User: How does this antibody Fv sit on its target, a Marinitoga DUF4351 domain-containing protein?

Target: MFENFVKAIDESLKESFEKGIEKGIFKGEKYMAINIARNLLFKRFGNKITPYLNNLDNLDIKTIEDLTNNIFDITLEDAIKILKNS

Starting design: VH: QVQLQQSGPELVRPGVSVKISCKGSGYTFTEDIMHWVKQSHAESLEWIGVIFPEDGVTNYNQKFKDKATMTVDISSSTAYLELARLTSEDSAIYYCARPDGYIPGLDYWGQGTLVTVSS VL: DIVMTQTPKFLLVSAGDKVTITCKASQSVAIFLTWYQQKPGQSPKLLIYYASTRYAGVPDRFTGSGYGTDFTFTISTVQAEDLAVYFCQQNFRLPYTFGGGTKVEIK

Co-folded model of the target and the binder:
């Protein structure tokens, strides 16, 4: 009984640790995506985009990556619309 | 060329409001964003916020959100900073500054407006 | 907010000396790091943007370097007119934040 209880606690702690790592990886991926987008959006559009760049925090990672993947094709007006709709 | 001319010094009592002006000339006022910066003493610069004159969109430093209000008057090419319910902690030099379109730093600064709050 | 830690706070140097000032950001700002000079009684002047690009008209003795979190500003041969307070600023994420300043005095 005690051995089974200790094993169950150990497995629960291992699962919590692994979930914590997966959550940290996802946050790191979004953090990096935001930083890449900030850099590219500023280099493409200059200071006119500055007031909107913090809105990247509210976008999902796929939308952020779409902005960066299309950086040379998107207009300032479209970028602002996407950032405002966050 | 580009000039940012600010209104003169203000000596005010605690609890009142003050409105500082910054007139831009030598460029198209609506095409560049305007920043405001507070200097409390020689080694303390704080960013207040930014306004885009074309659409009036603002972004404030959260520290100043209940203290400062930025506006523009496009017809006079003038930006304004209003400071509410002044205390001695608001005594500072306030600058307007604008960046060149693609330079990330603030390359054009007004001369500064000294605000002194005294009883 | 991104905290900019600027060191040293004060330098007393002789004309001709090399001055080195550092800024550390609490998180990456990529190359979005600007250096300003503020002479007594004047508004700040932009010296360097994008960490290492000199603004127009800035003498060659002023240089900057760095990426991410660690940035260095150097005056190779300081002159009497370089007496000022120097500031770094990150321009990557609002609110923009300044370093605490470095006062450079010439003896």
């Amino acid at each position: 009984m005690f051995e089974n209880f200790v094993k169950a606690i150990d497995e629960s702690l291992k699962e919590s640790f692994e979930k914590g790592i997966e959550k940290g990886i996802f946050k790191g991926e979004k953090y990096m995506a935001i930083n890449i987008a900030r850099n590219l959006l500023f280099k493409r559009f200059g200071n006119k985009i500055t007031p909107y760049l913090n809105n990247l925090d509210n976008l999902d990672i796929k939308t952020i990556e779409d902005l960066t993947n299309n950086i040379f094709d998107i207009t300032l007006e479209d970028a602002i619309k996407i950032l405002k709709n966050s | 060329q580009v000039q940012l001319q600010q209104s003169g010094p203000e000596l005010v009592r605690p609890g009142v409001s003050v409105k500082i002006s910054c007139k831009g000339s030598g460029y198209t006022f609506t095409e560049d964003i305007m920043h405001w910066v507070k200097q409390s003493h020689a080694e303390s610069l704080e960013w207040i916020g930014v306004i885009f004159p074309e659409d009036g969109v603002t972004n404030y430093n959260q520290k100043f959100k209940d203290k400062a209000t930025m506006t523009v008057d496009i017809s006079s090419s003038t930006a304004y900073l209003e400071l509410a319910r002044l205390t001695s902690e608001d005594s500072a030099i306030y600058y307007c500054a604008r960046p060149d379109g693609y330079i990330p730093g603030l390359d054009y600064w007004g001369q500064g407006t000294l605000v002194t709050v005294s009883s | 907010d991104i905290v900019m830690t600027q060191t040293p706070k004060f330098l007393l140097v002789s004309a001709g000396d090399k001055v080195t000032i550092t800024c550390k950001a609490s998180q990456s700002v990529a190359i979005f790091l600007t250096w300003y000079q503020q002479k007594p009684g004047q508004s700040p002047k932009l010296l360097i943007y994008y960490a290492s690009t000199r603004y127009a008209g800035v003498p060659d003795r002023f240089t900057g370097s760095g990426y991410g979190t660690d940035f260095t500003f150097t005056i190779s041969t300081v002159q009497a007119e370089d007496l000022a307070v120097y500031f770094c600023q990150q321009n990557f994420r609002l609110p923009y934040t300044f370093g605490g300043g470095t006062k450079v005095e010439i003896k």

Reply: VH surrounds the target's Gly46 loop and neighbouring helical residues, notably Asn47, Pro51 and Tyr52. VL covers Asn35 to Phe42 and reaches Asp57. All structures and outcomes here are model predictions, unchecked by experiment. Numbering runs sequentially along each chain; binder residues carry VH or VL, and unlabelled ones are the target's.

User: The first step combines VH p.Phe52Ser, p.Tyr102Asn and p.Pro104Phe. The originals touch Lys48, Phe45 and Gly46, and Phe42, respectively. Is this a stronger binder?

Reply: No, it's predicted to be far weaker, with no reliable pose. Losing ring contacts may contribute, but the replacements can't be judged separately.

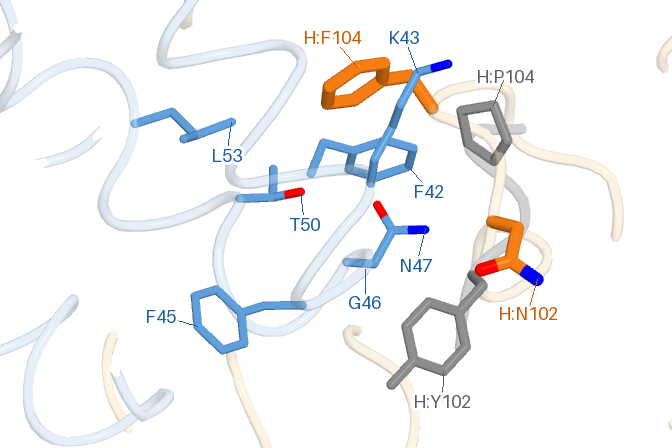
VH p.Tyr102Asn and p.Pro104Phe near Phe42, Phe45 and Gly46, with old side chains gray, new ones orange and target residues blue. Dashes in these pictures mark polar contacts in a single prediction; a bond that most other predictions lack is treated as absent in the text.

User: VH Asp55 hydrogen-bonds to Tyr52, VH Gly101's backbone to Asn47, and VL Leu94's to Asn54. What impact do VH p.Asp55Gly, VH p.Gly101Tyr and VL p.Leu94Thr have?

Reply: Very negative, most likely. No convincing complex emerges; tyrosine might crowd the close backbone approach to Asn47.

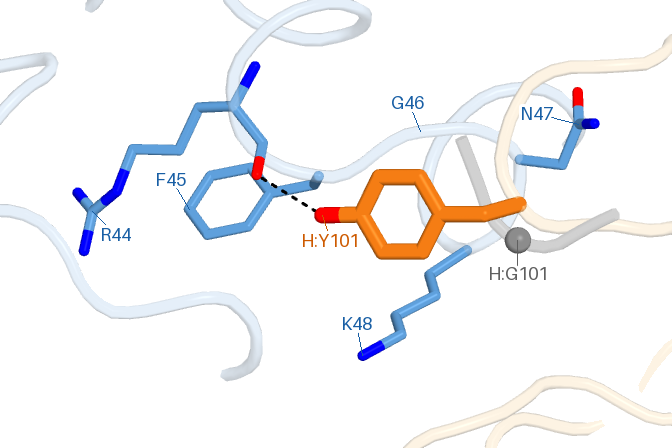
VH p.Gly101Tyr near Gly46 and Asn47.

User: VH Ile33 contacts Asn47, Thr50 and Pro51; VL Arg93 pairs with Asp57 beside like-charged Arg38. Any penalty from VH p.Ile33Leu with VL p.Arg93Tyr?

Reply: None predicted, and no bonus either. Leucine keeps the same partners, while tyrosine hydrogen-bonds to Asp57. Relieved repulsion may offset the lost salt bridge.

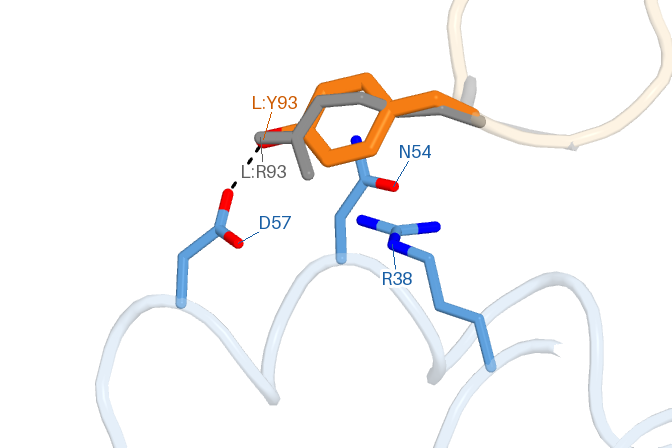
VL p.Arg93Tyr with Arg38, Asn54 and Asp57.

User: VH Asp100's backbone bonds to Asn47. Would VH p.Asp100Ser be preferred, together with VH p.Tyr102Glu at Phe45 and VL p.Arg93Ile at Asp57?

Reply: No, the working design, still the original, is predicted to bind far better. The variant's placement is uncertain, leaving the cause open.

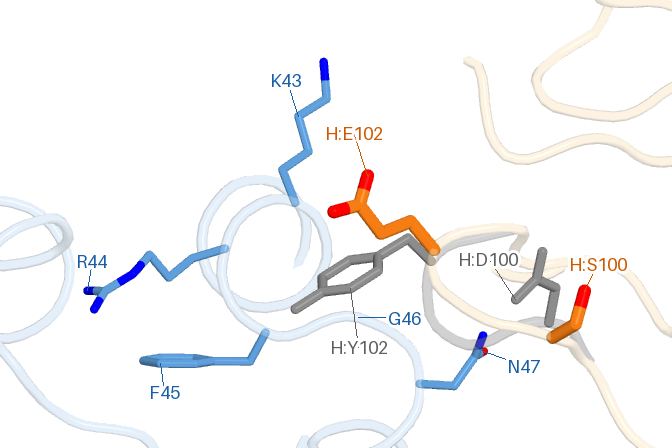
VH p.Tyr102Glu and p.Asp100Ser near Phe45 and Asn47.

User: Does VH p.Ile33Asp, against Pro51, with VL p.Ser28Arg, where serine grazes Tyr31, strengthen binding?

Reply: No, modelled binding is much weaker, without a dependable pose. Burying a carboxylate in a hydrophobic contact is plausibly costly.

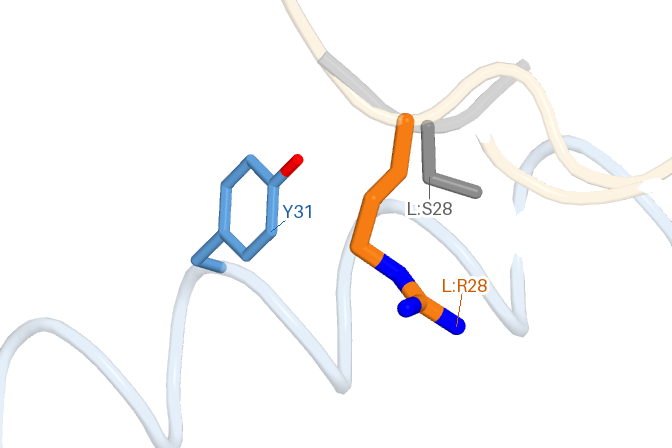
VL p.Ser28Arg near Tyr31, overlaid on the earlier pose.

User: VH Phe52 rests against Lys48. How would you describe the impact of VH p.Phe52Asn alone?

Reply: Positive, by prediction, and this becomes the working design. Asparagine hydrogen-bonds to Tyr52, and VH Glu54 gains a salt bridge with Lys48. The smaller amide probably frees room for that pairing.

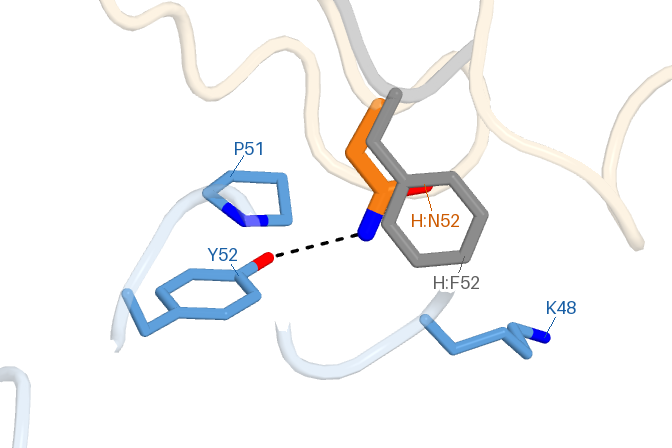
VH p.Phe52Asn with Lys48 and Tyr52.

User: VH Val57 touches Tyr52, VL Tyr50 skims Phe42 and Lys43, and VL Tyr96 skims Thr50. Any penalty from VH p.Val57Phe, VL p.Tyr50Lys and VL p.Tyr96Leu?

Reply: Neither penalty nor bonus is expected. Phenylalanine additionally reaches Pro51 and Lys84, but neither VL replacement holds a contact. Gains and losses elsewhere seem to cancel.

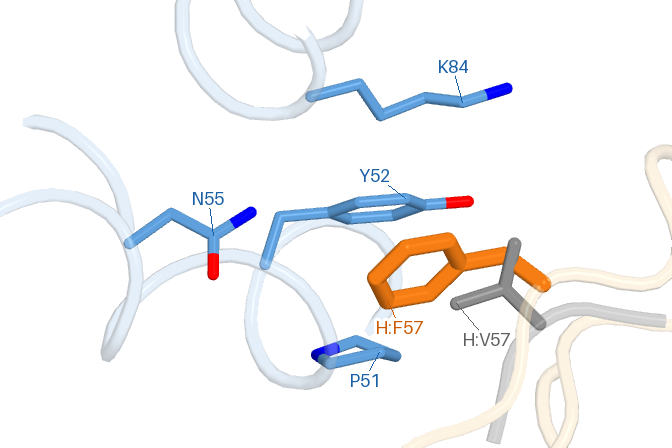
VH p.Val57Phe with Pro51, Tyr52 and Lys84.

User: Would VH p.Gly101Val, at the Asn47 backbone bonds, with VL p.Tyr50Thr, near Lys43, be preferred?

Reply: No, the working design binds better in the model. Valine retains the bonds and threonine loses only marginal contact, so the contacts explain little. Loop strain without glycine is possible.

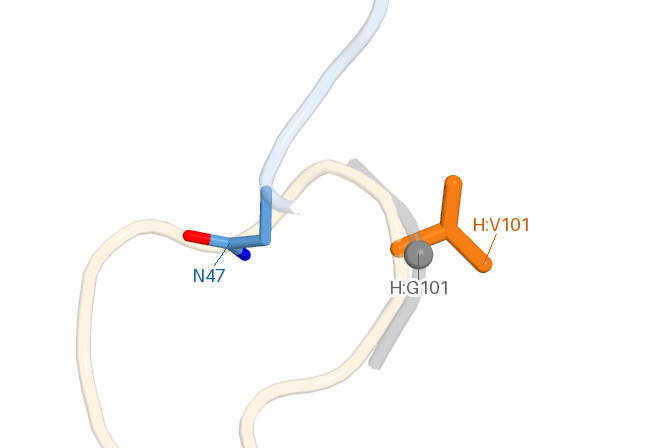
VH p.Gly101Val beside Asn47.

User: VH Val50 leans on Pro51. Is VH p.Val50Ile stronger?

Reply: No, it's predicted to bind about as well and isn't kept. Isoleucine still meets Pro51, and VL Tyr50 settles against Lys43. The extra carbon apparently adds little.

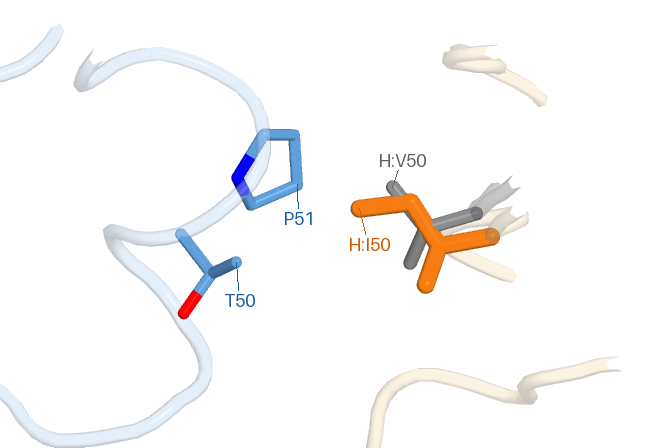
VH p.Val50Ile with Thr50 and Pro51.

User: VH Asn52 bonds to Tyr52, VL Phe92 covers Asn35 and Arg38, and VL Tyr96 brushes Thr50. What about VH p.Asn52Trp, VL p.Phe92Glu and VL p.Tyr96Lys?

Reply: Strongly negative, most likely, with no trustworthy pose. Tryptophan may overfill asparagine's space, though the new charges could also matter.

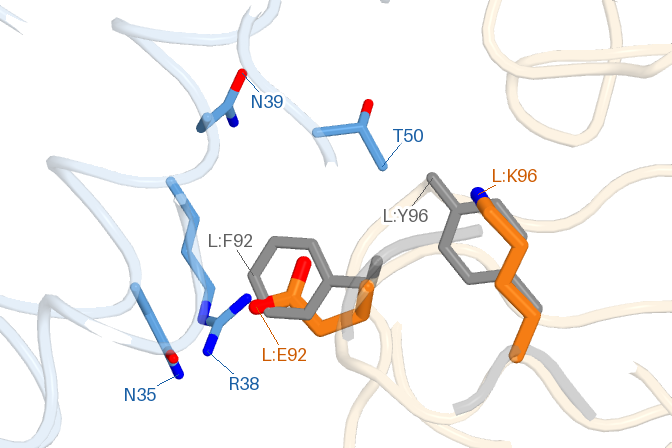
VL p.Phe92Glu and p.Tyr96Lys near Arg38 and Thr50, overlaid on the earlier pose.

User: VL Ala30 just reaches Asn39; VL Phe32 lies against Asn39 and Phe42. Any penalty from VL p.Ala30Leu with p.Phe32Tyr?

Reply: None; it's a predicted bonus, and both carry forward. Leucine nestles against Asn39, while tyrosine keeps the ring contacts and adds hydrogen bonds to that residue, including its backbone. Either could supply the gain.

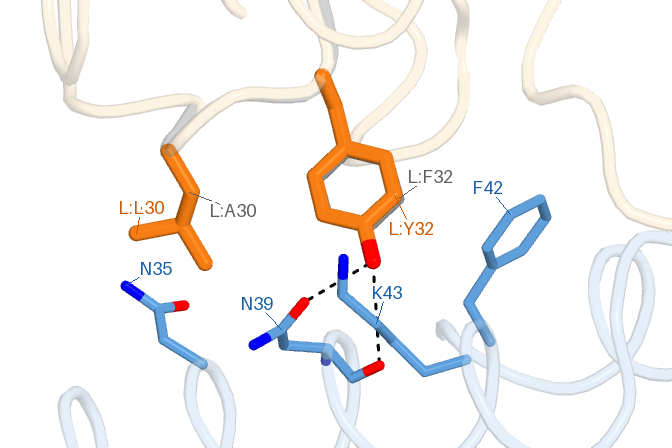
VL p.Phe32Tyr and p.Ala30Leu with Asn39 and Phe42.

User: VH Ile33 meets Asn47, Thr50 and Pro51, VH Gly56 has no steady partner, and VL Ile31 grazes Lys43. Would VH p.Ile33Val, VH p.Gly56Leu and VL p.Ile31Asp be preferred?

Reply: Yes, computed binding improves, and all three join the working design. Valine gives up Thr50, leucine finds no partner, and aspartate only grazes Lys43. Charge attraction might help, but the contacts don't explain the gain.

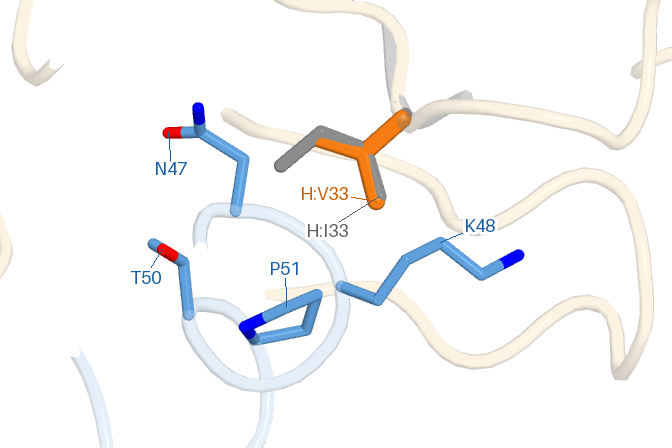
VH p.Ile33Val with Asn47, Thr50 and Pro51.

User: VH Asn52 now bonds to Lys48 and Tyr52, VL Asp31 borders Lys43, and VL Leu94's backbone bonds to Asn54. Is VH p.Asn52His with VL p.Asp31Arg and p.Leu94Pro stronger?

Reply: No, far weaker in the prediction, and its position is unresolved. Proline cannot donate a backbone hydrogen bond, arginine could repel Lys43, and histidine may fit poorly.

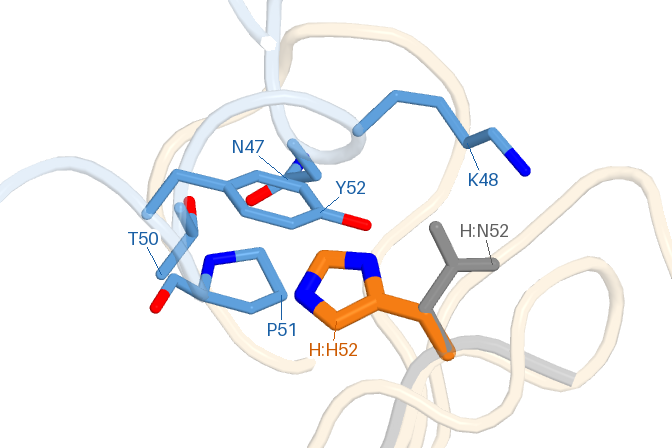
VH p.Asn52His near Lys48 and Tyr52, overlaid on the earlier pose.

User: What impact does VL p.Phe92His have, where phenylalanine covers Asn35 and Arg38?

Reply: Negative, most likely. Histidine keeps the Arg38 packing and backbone bond but loses Asn35, suggesting the larger, nonpolar ring fits better.

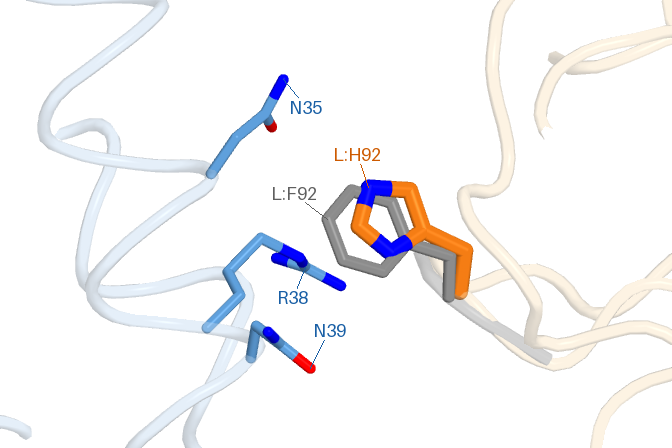
VL p.Phe92His with Asn35 and Arg38.

User: VH Tyr102 lies over Phe45 and Gly46; VL Arg93 pairs with Asp57. Any penalty from VH p.Tyr102Lys with VL p.Arg93Ile?

Reply: None predicted, nor any bonus. Lysine leaves Phe45 but bonds to Arg44's backbone; isoleucine touches only Arg38. VL Phe92 loses its backbone bond while VL Asp31 gains a Lys43 salt bridge, so the changes may balance.

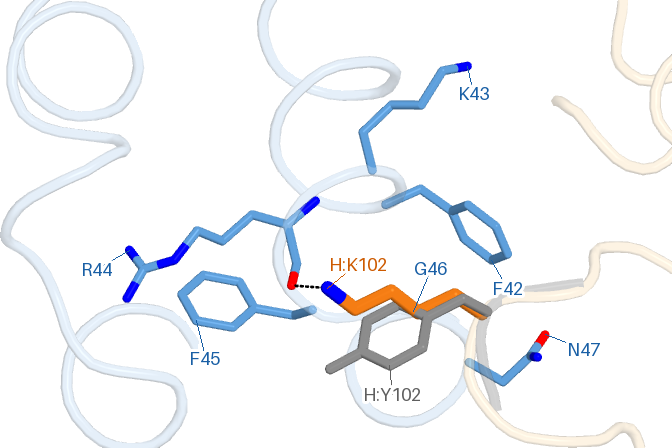
VH p.Tyr102Lys with Arg44, Phe45 and Gly46.

User: VH Asn52 bonds to Lys48 and Tyr52, and VL Tyr32 to Asn39. Would VH p.Asn52Leu with VL p.Tyr32Trp be preferred?

Reply: No, the working design is expected to bind far better. Leucine merely touches Lys48, and tryptophan misses Asn39's backbone. VH Thr30's bond to Lys48 and VL Leu30's packing also disappear. The lost hydrogen bonds probably matter.

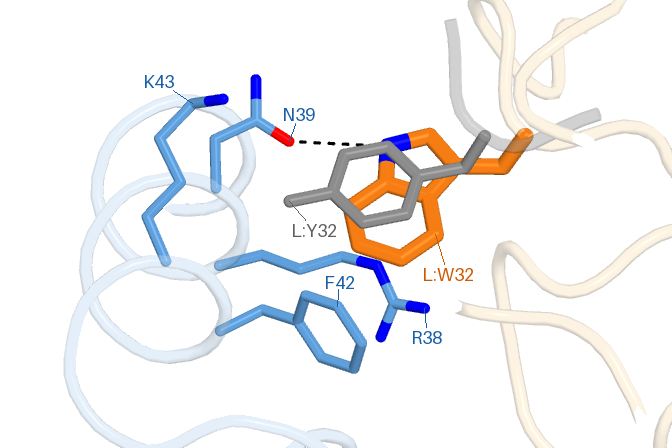
VL p.Tyr32Trp with Asn39 and Phe42.

User: Which design is best overall?

Reply: The one carrying VH p.Ile33Val, p.Phe52Asn and p.Gly56Leu with VL p.Ala30Leu, p.Ile31Asp and p.Phe32Tyr. It is predicted to bind far better than the start, with a confidently modelled interface.

Final design: VH: QVQLQQSGPELVRPGVSVKISCKGSGYTFTEDVMHWVKQSHAESLEWIGVINPEDLVTNYNQKFKDKATMTVDISSSTAYLELARLTSEDSAIYYCARPDGYIPGLDYWGQGTLVTVSS VL: DIVMTQTPKFLLVSAGDKVTITCKASQSVLDYLTWYQQKPGQSPKLLIYYASTRYAGVPDRFTGSGYGTDFTFTISTVQAEDLAVYFCQQNFRLPYTFGGGTKVEIK

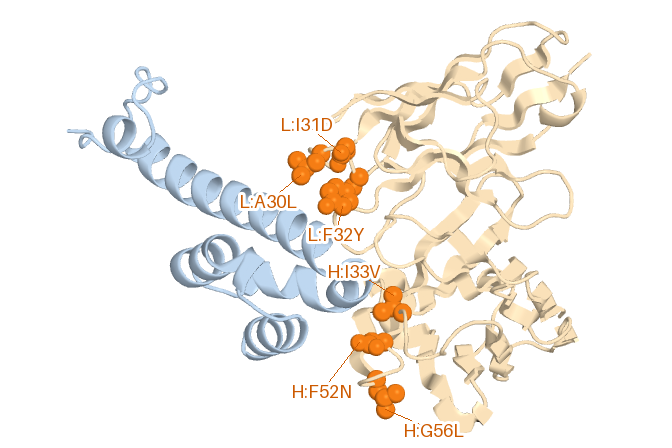
The final complex, target pale blue and binder pale orange, with changed side chains as orange spheres.

User: What does this target want from a binder?

Reply: The predictions favor backbone hydrogen bonds from VH Gly101 and Ile103 to Asn47, with aliphatic residues at VH 33 and 50 against Pro51. Around Lys48, Tyr52 and Lys84, they favor a small amide at VH 52, supported by acidic VH Glu54 and Asp55. Asn39 and Phe42 suit VL Tyr32's ring and hydroxyl, with VL Leu30 alongside Asn39, while Asn35 and Arg38 suit VL Phe92. VL 93 and VH 102 tolerate some variation.

They argue against histidine at VL 92 and, on evidence from combined replacements only, against bulky or hydrophobic residues at VH 52, an acid at VH 33, proline at VL 94 and replacing VH Gly101.